User: A phenylalanine sits on a strand of my target, an EthD domain-containing protein from leotiomyceta. What does the surface around it want from a nanobody?

Target: MGFNATVLYPNEPDTTFDMKYYLSNHMPLVEERFKKYGLKSWEVIQFYDTAAGGSSAQQQKQSGEEKPPFVTGCTLVWDSPDQLGAAMSSEDAKPVLDDIKNFCNKGPVFLGGQVVGKSST

Starting nanobody: DVQLVESGGGLVQPGGSLRLSCAASGFTVSTYETGWFRQAPGKEREFIGTITARGGDTWYAVSEKGRFTISRDNSKNTLYLQMNSLRPEDTAVYYCARGKSPRMGWVYGYWGQGTLVTVSS

Predicted structure:
């Protein structure tokens, strides 16, 4: 079983997120800097705005319709907490964290956790 | 001012035990993820383990399982690292660290100055 980091970027009224930069620049930087600590893979998810599928946009707040709490998520896959800890406490973490301002105007939620189940299907 | 001050280091014989303390000020220790690290001379900083905010779940480096225990005393705003069955290779400067924000635990933004542990006969 592995150990993952999940990074979530908040969806606030003024959130901006540059997915093209994220995929073309940030994630290659992450891979370059963290591979030596054992980063195995990553996956990025763009969360759809549920209000974009709704028809009553002018009534969305009065009707209780909500946007998803995050615009983008990334899962970084590791084998153990040692690897995530080493990566995040290293000098290589600084350029990765400093790059966030180039694609998002909000600080992320950053969670580390043990994989306690998965499927082979 | 956020401060973390480690104490309790010293000289101990192999097989011995030692409890390190990390006195926190400028924040409530139970509201942030905090962790312990160490750095031996000439080596990179090594992850030991973390304790989560509020719930107090602990995560340890695989190499340290069974020997080290992280705990927290909220009434004293203090973290502890109990180290048992010490070996000469445990000789290092030990640091505690706090997550950058309540939402970014594994991103450590504040560090203590460290306390030296020497394991030697």
């Amino acid at each position: 079983m592995g150990f993952n980091a999940t990074v979530l970027y908040p969806n606030e009224p003024d959130t901006t997120f540059d997915m093209k930069y994220y995929l073309s620049n940030h994630m290659p930087l992450v891979e370059e800097r963290f591979k030596k600590y054992g980063l195995k893979s990553w996956e990025v998810i763009q969360f759809y705005d549920t209000a974009a599928g709704g028809s009553s946009a002018q009534q969305q707040k009065q009707s209780g319709e909500e946007k998803p709490p995050f615009v983008t998520g990334c899962t970084l896959v590791w084998d153990s907490p040692d690897q995530l800890g080493a990566a995040m406490s290293s000098e290589d973490a600084k350029p990765v964290l400093d790059d966030i301002k180039n694609f998002c105007n909000k600080g992320p939620v950053f969670l580390g956790g043990q994989v306690v189940g998965k499927s082979s299907t | 001012d956020v401060q973390l001050v480690e104490s309790g280091g010293g000289l101990v014989q192999p097989g011995g035990s030692l409890r390190l303390s990390c006195a926190a000020s400028g924040f409530t220790v139970s509201t942030y993820e905090t962790g312990w690290f160490r750095q031996a001379p000439g080596k990179e900083r090594e992850f030991i383990g973390t304790i989560t905010a509020r719930g107090g779940d602990t995560w340890y480096a695989v190499s340290e399982k069974g020997r080290f225990t992280i705990s927290r005393d909220n009434s004293k705003n203090t973290l502890y690292l109990q180290m048992n069955s010490l070996r000469p290779e445990d000789t290092a400067v030990y640091y505690c660290a706090r997550g950058k924000s309540p939402r970014m635990g594994w991103v450590y933004g504040y560090w203590g100055q460290g306390t030296l542990v020497t394991v030697s006969s």

Advisor: The site combines strands with a neighbouring helical patch. All structures and outcomes here are computed, with no experiment behind them. Numbering runs sequentially along each chain, not by an antibody scheme, and replacements are always in the binder.

User: Take threonine 52 to serine and tryptophan 59 to glutamine, in CDR2. Thr52 has no steady contact; Trp59 touches target Phe3 and Gln114. Does this variant bind more poorly, as my colleague thinks?

Advisor: No, predicted binding is far stronger, making this the best design so far. Gln59 touches target Phe3 and Pro81, binder Val62 reaches Pro81, and binder Ser63 hydrogen-bonds to target Asp82. Slimmer glutamine may let the framework settle closer, though neither replacement is tested alone.

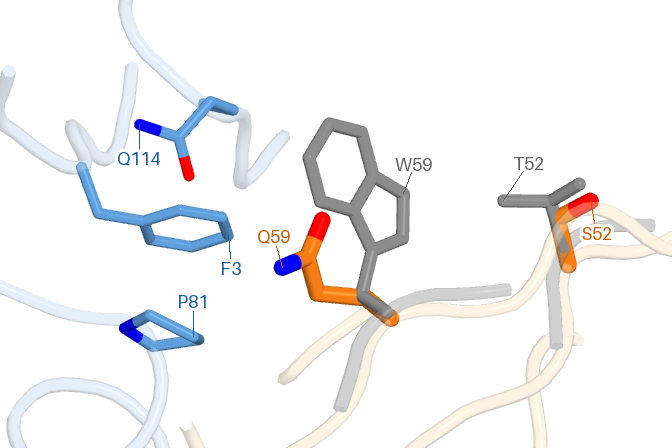
Tryptophan 59 to glutamine and threonine 52 to serine (old side chains gray, new orange), with target Phe3, Pro81 and Gln114 (blue). Each close-up shows one of several predicted models, with close polar atoms joined by dashes; only those that persist from model to model count as bonds in the text.

User: In CDR3, Gly105 shares a backbone hydrogen bond with target Phe110, while Trp106 lies against target Phe3, Pro81, Leu84, Gly85, Phe110 and Gly112. Verdict on glycine 105 to threonine with tryptophan 106 to leucine?

Advisor: Strongly detrimental in the prediction, with no reliable binding position. Threonine may crowd the backbone pairing, and leucine may underfill the tryptophan's space.

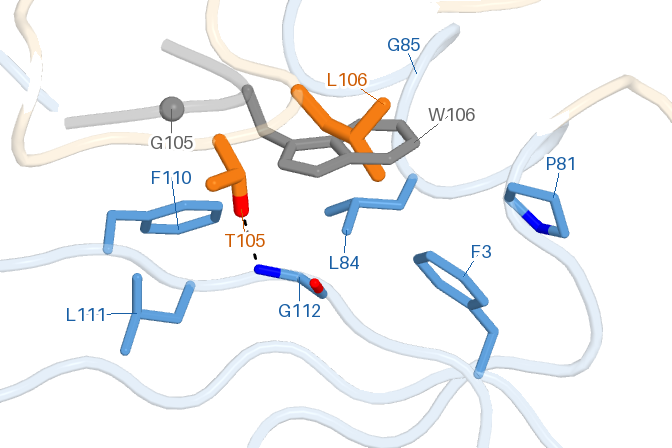
Glycine 105 to threonine and tryptophan 106 to leucine, near target Leu84 and Phe110.

User: Also in CDR3, Arg103 rests on target Val109 and pairs backbones with Phe110; Met104 touches target Pro108 and Phe110. True or false: arginine 103 to tryptophan with methionine 104 to phenylalanine would boost affinity.

Advisor: False; predicted affinity falls sharply, and placement becomes uncertain. Rigid rings may fit this strand worse than flexible chains.

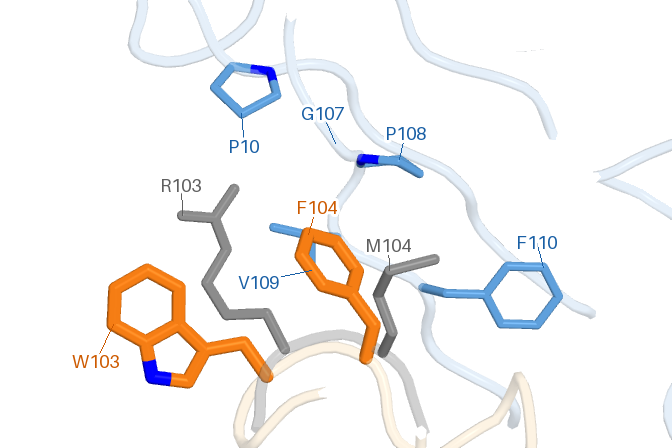
Arginine 103 to tryptophan and methionine 104 to phenylalanine, overlaid on the earlier pose near target Pro108 and Val109.

User: How would arginine 103 to leucine with methionine 104 to isoleucine change engagement at that same stretch?

Advisor: It greatly weakens modelled engagement, leaving no dependable arrangement. Both are hydrophobic, so greasiness alone seems insufficient; reach or branching may matter.

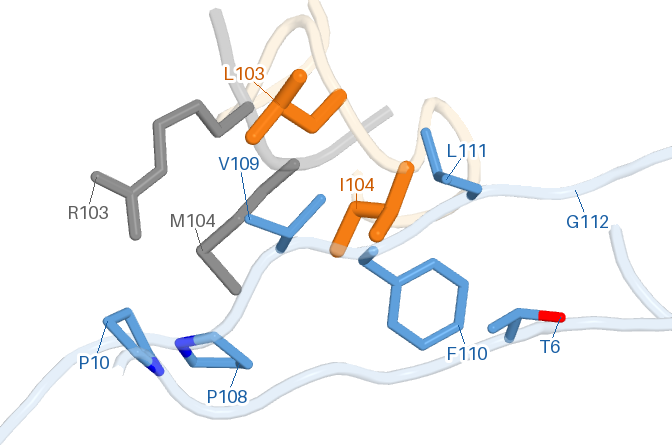
Arginine 103 to leucine and methionine 104 to isoleucine, overlaid near target Val109 and Phe110.

User: Gln59 and Trp106 both touch target Phe3 and Pro81. Would you expect glutamine 59 to glycine with tryptophan 106 to valine to help?

Advisor: No, it is predicted to hinder engagement severely. No convincing complex emerges, perhaps because both replacements strip packing from the same patch.

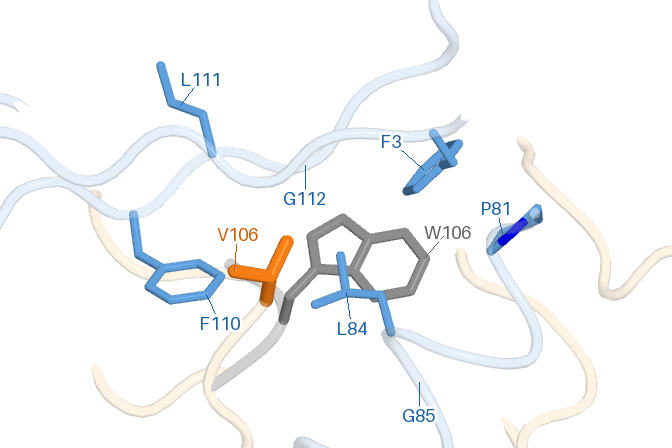
Tryptophan 106 to valine, overlaid near target Phe3 and Pro81.

User: Arg103 leans on target Val109, and Val107 on target Met88, Leu97 and Phe110. Is arginine 103 to leucine with valine 107 to isoleucine an improvement or a regression?

Advisor: A large predicted regression, without a settled position. Leu103 also appears in an earlier losing variant, so the conservative isoleucine may not be responsible.

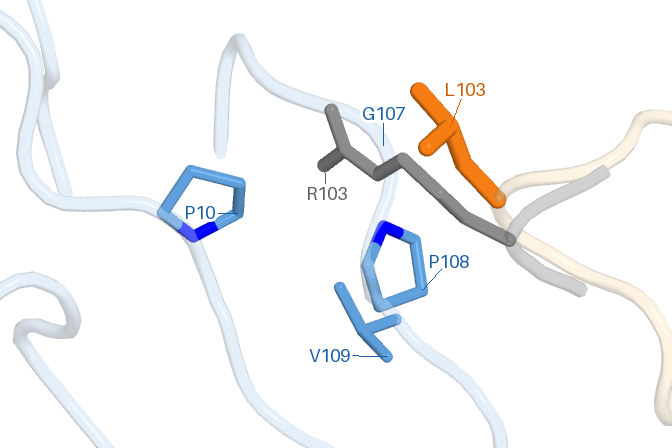
Arginine 103 to leucine, overlaid near target Pro108 and Val109.

User: Met104 and Trp106 both contact target Phe110. My colleague thinks methionine 104 to phenylalanine with tryptophan 106 to leucine weakens binding. Your opinion?

Advisor: The prediction agrees, by a wide margin, and offers no trustworthy contacts. A ring at 104 apparently cannot make up for one lost at 106.

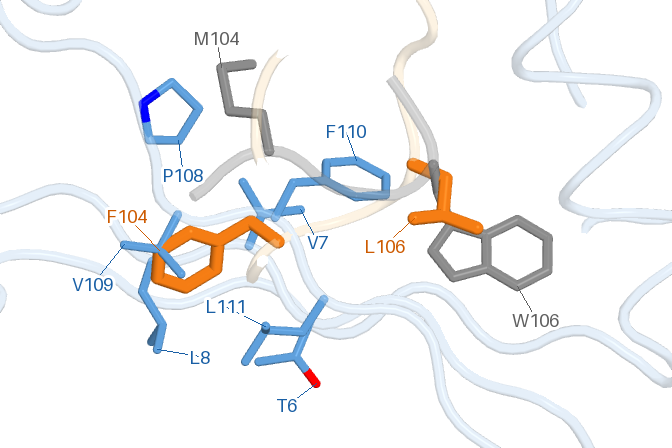
Methionine 104 to phenylalanine and tryptophan 106 to leucine, overlaid near target Pro108 and Phe110.

User: Trp106 spans the target's helix and strands, while Tyr108 only grazes target Met88. Verdict on tryptophan 106 to glutamate with tyrosine 108 to isoleucine?

Advisor: Heavily detrimental, as modelled, with docking unresolved. Burying a carboxylate among nonpolar residues is probably costly.

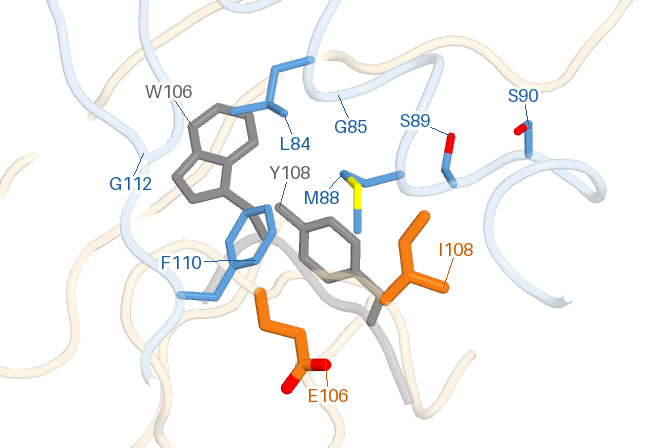
Tryptophan 106 to glutamate and tyrosine 108 to isoleucine, overlaid near target Met88 and Phe110.

User: True or false: arginine 103 to leucine with tryptophan 106 to glycine, replacing the side chains on target Val109 and Phe110, would boost affinity.

Advisor: False; computed affinity drops steeply, and the binder has no clear placement. Glycine presumably leaves the tryptophan's hollow empty.

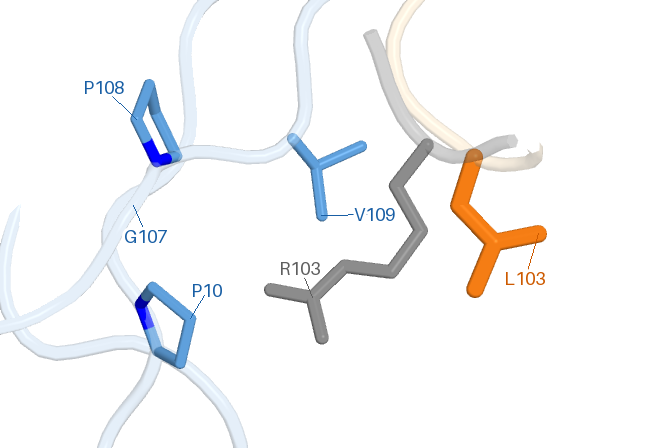
Arginine 103 to leucine, overlaid beside target Pro108 and Val109.

User: Neither Arg54 in CDR2 nor Gly99 in CDR3 steadily touches the target. How would arginine 54 to glycine with glycine 99 to alanine change engagement?

Advisor: It strengthens predicted engagement, and both join Ser52 and Gln59 in the best design so far. Neither new residue makes steady contact, so contacts do not explain the gain. Alanine might stiffen CDR3, but either replacement could be responsible.

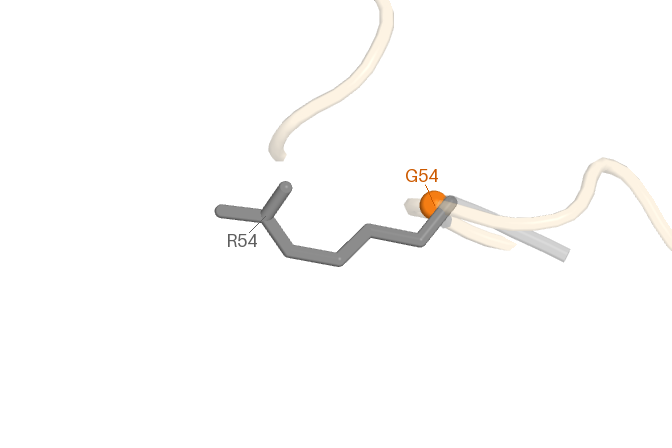
Arginine 54 to glycine, with no target residue close enough to draw.

User: Would you expect arginine 103 to glycine with valine 107 to lysine to help? The arginine covers target Val109; the valine meets target Met88, Leu97 and Phe110.

Advisor: No, expected engagement is far poorer, with no credible fit. Lysine brings charge to a hydrophobic cluster, and glycine may loosen the loop.

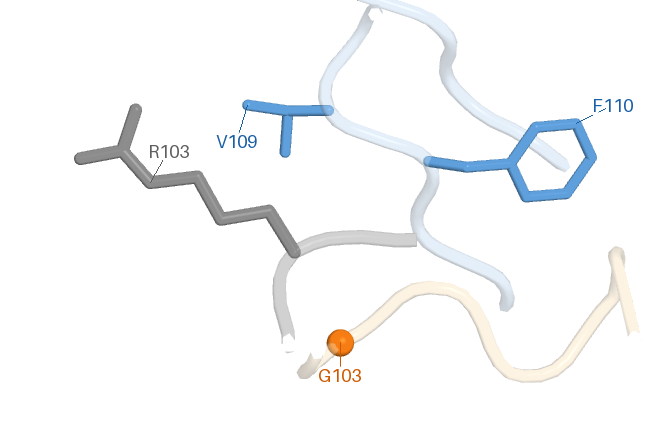
Arginine 103 to glycine, overlaid near target Val109 and Phe110.

User: Gln59 touches target Phe3 and Pro81; Lys100 in CDR3 has no steady partner. Is glutamine 59 to tryptophan with lysine 100 to proline an improvement or a regression?

Advisor: A large regression in predicted binding. Trp59 trades target Pro81 for Gln114, and Pro100 makes no steady contact. Target Asp82 loses packing with binder Phe47 but gains it with Val62, while binder Arg103 hydrogen-bonds to target Gly107's backbone. Together with the first variant, this suggests glutamine suits position 59 better, although proline could also distort CDR3.

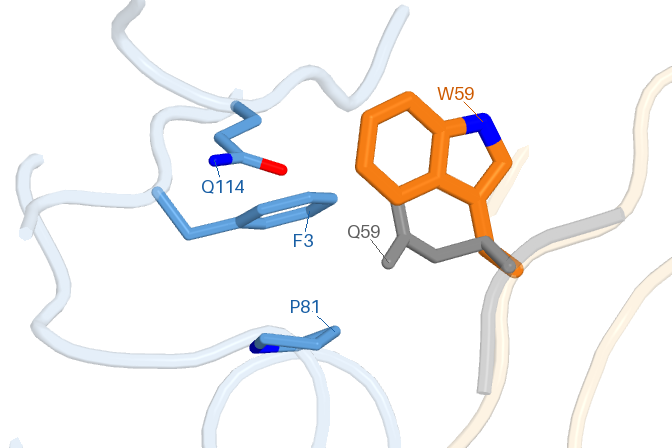
Glutamine 59 to tryptophan, with target Phe3, Pro81 and Gln114.

User: My colleague expects poorer binding from arginine 103 to tryptophan with tryptophan 106 to lysine, again replacing the partners of target Val109 and Phe110. Is that so?

Advisor: Yes, predicted binding is much poorer, and the geometry is uncertain. Narrow, charged lysine probably cannot replace a broad ring, even with tryptophan added nearby.

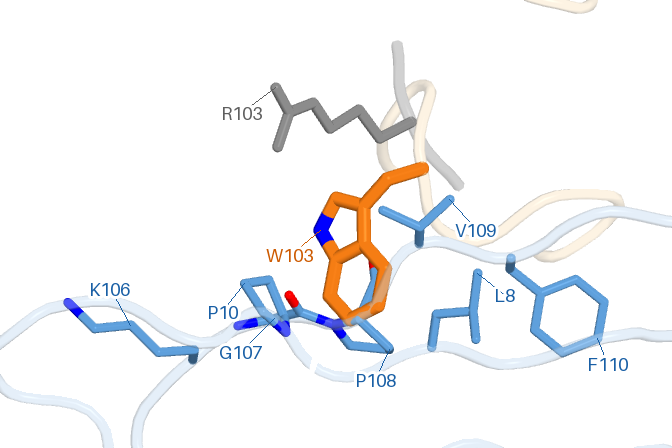
Arginine 103 to tryptophan, overlaid near target Val109 and Phe110.

User: Arg103 and Gly105 both pair with target Phe110's backbone. Verdict on arginine 103 to tyrosine with glycine 105 to leucine?

Advisor: Very detrimental to computed binding, with no well-defined complex. Such close backbone pairing may leave little room for a side chain at 105.

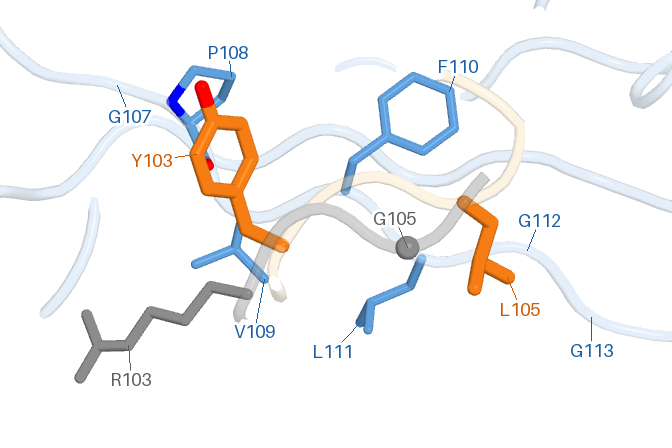
Arginine 103 to tyrosine and glycine 105 to leucine, overlaid near target Phe110 and Leu111.

User: Trp106 touches target Leu84, Val107 touches target Met88, and they share Phe110. True or false: tryptophan 106 to serine with valine 107 to threonine would boost affinity.

Advisor: False; predicted affinity plunges, and no reliable orientation remains. Small hydroxyl-bearing side chains likely cover this nonpolar surface poorly.

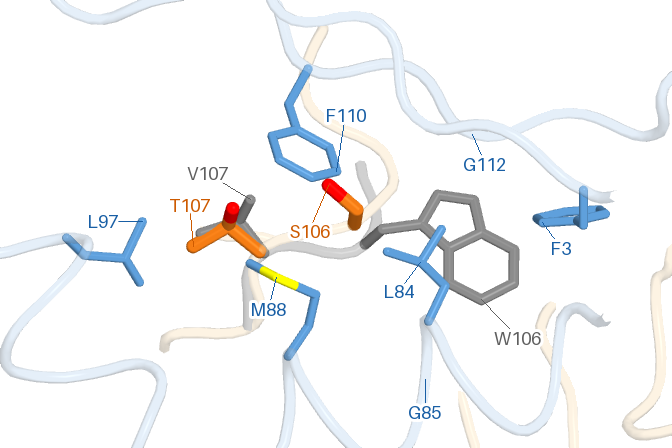
Tryptophan 106 to serine and valine 107 to threonine, overlaid near target Leu84, Met88 and Phe110.

User: Which design is best overall?

Advisor: The one carrying Ser52, Gly54, Gln59 and Ala99, predicted to bind far better than the start, with a confidently modelled interface.

Its sequence: DVQLVESGGGLVQPGGSLRLSCAASGFTVSTYETGWFRQAPGKEREFIGTISAGGGDTQYAVSEKGRFTISRDNSKNTLYLQMNSLRPEDTAVYYCARAKSPRMGWVYGYWGQGTLVTVSS

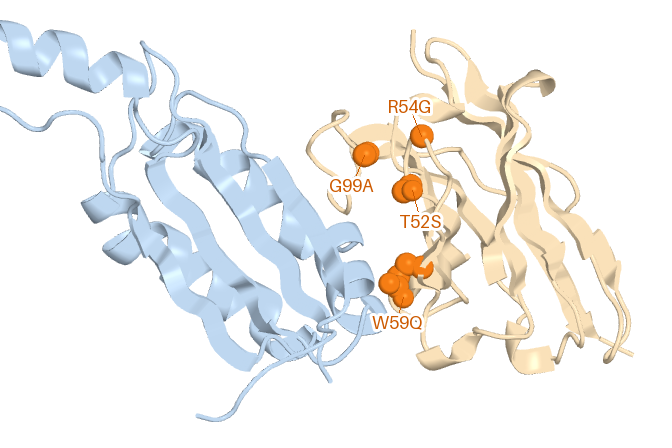
The whole final complex, target pale blue and binder pale orange, with side chains that differ from the start as orange spheres.

User: What does this target want from a binder?

Advisor: The predictions favor a CDR3 that pairs with target Phe110's backbone through Arg103 and Gly105. They favor long, flexible Arg103 and Met104 over target Val109 and Pro108, broad Trp106 between helix and strands, and nonpolar Val107 against target Met88 and Leu97.

Outside that loop, they favor slender Gln59 beside target Phe3 and Pro81. The framework contributes too: Phe47, Ala61 and Val62 meet target Asp82, while Phe37 and Trp111 meet target Ser89.

They disfavor shrinking binder position 106, adding polarity or charge at 106 or 107, adding bulk at 105, and putting rings or branched chains at 103 and 104. Because every variant combines replacements, each single-position preference remains an inference.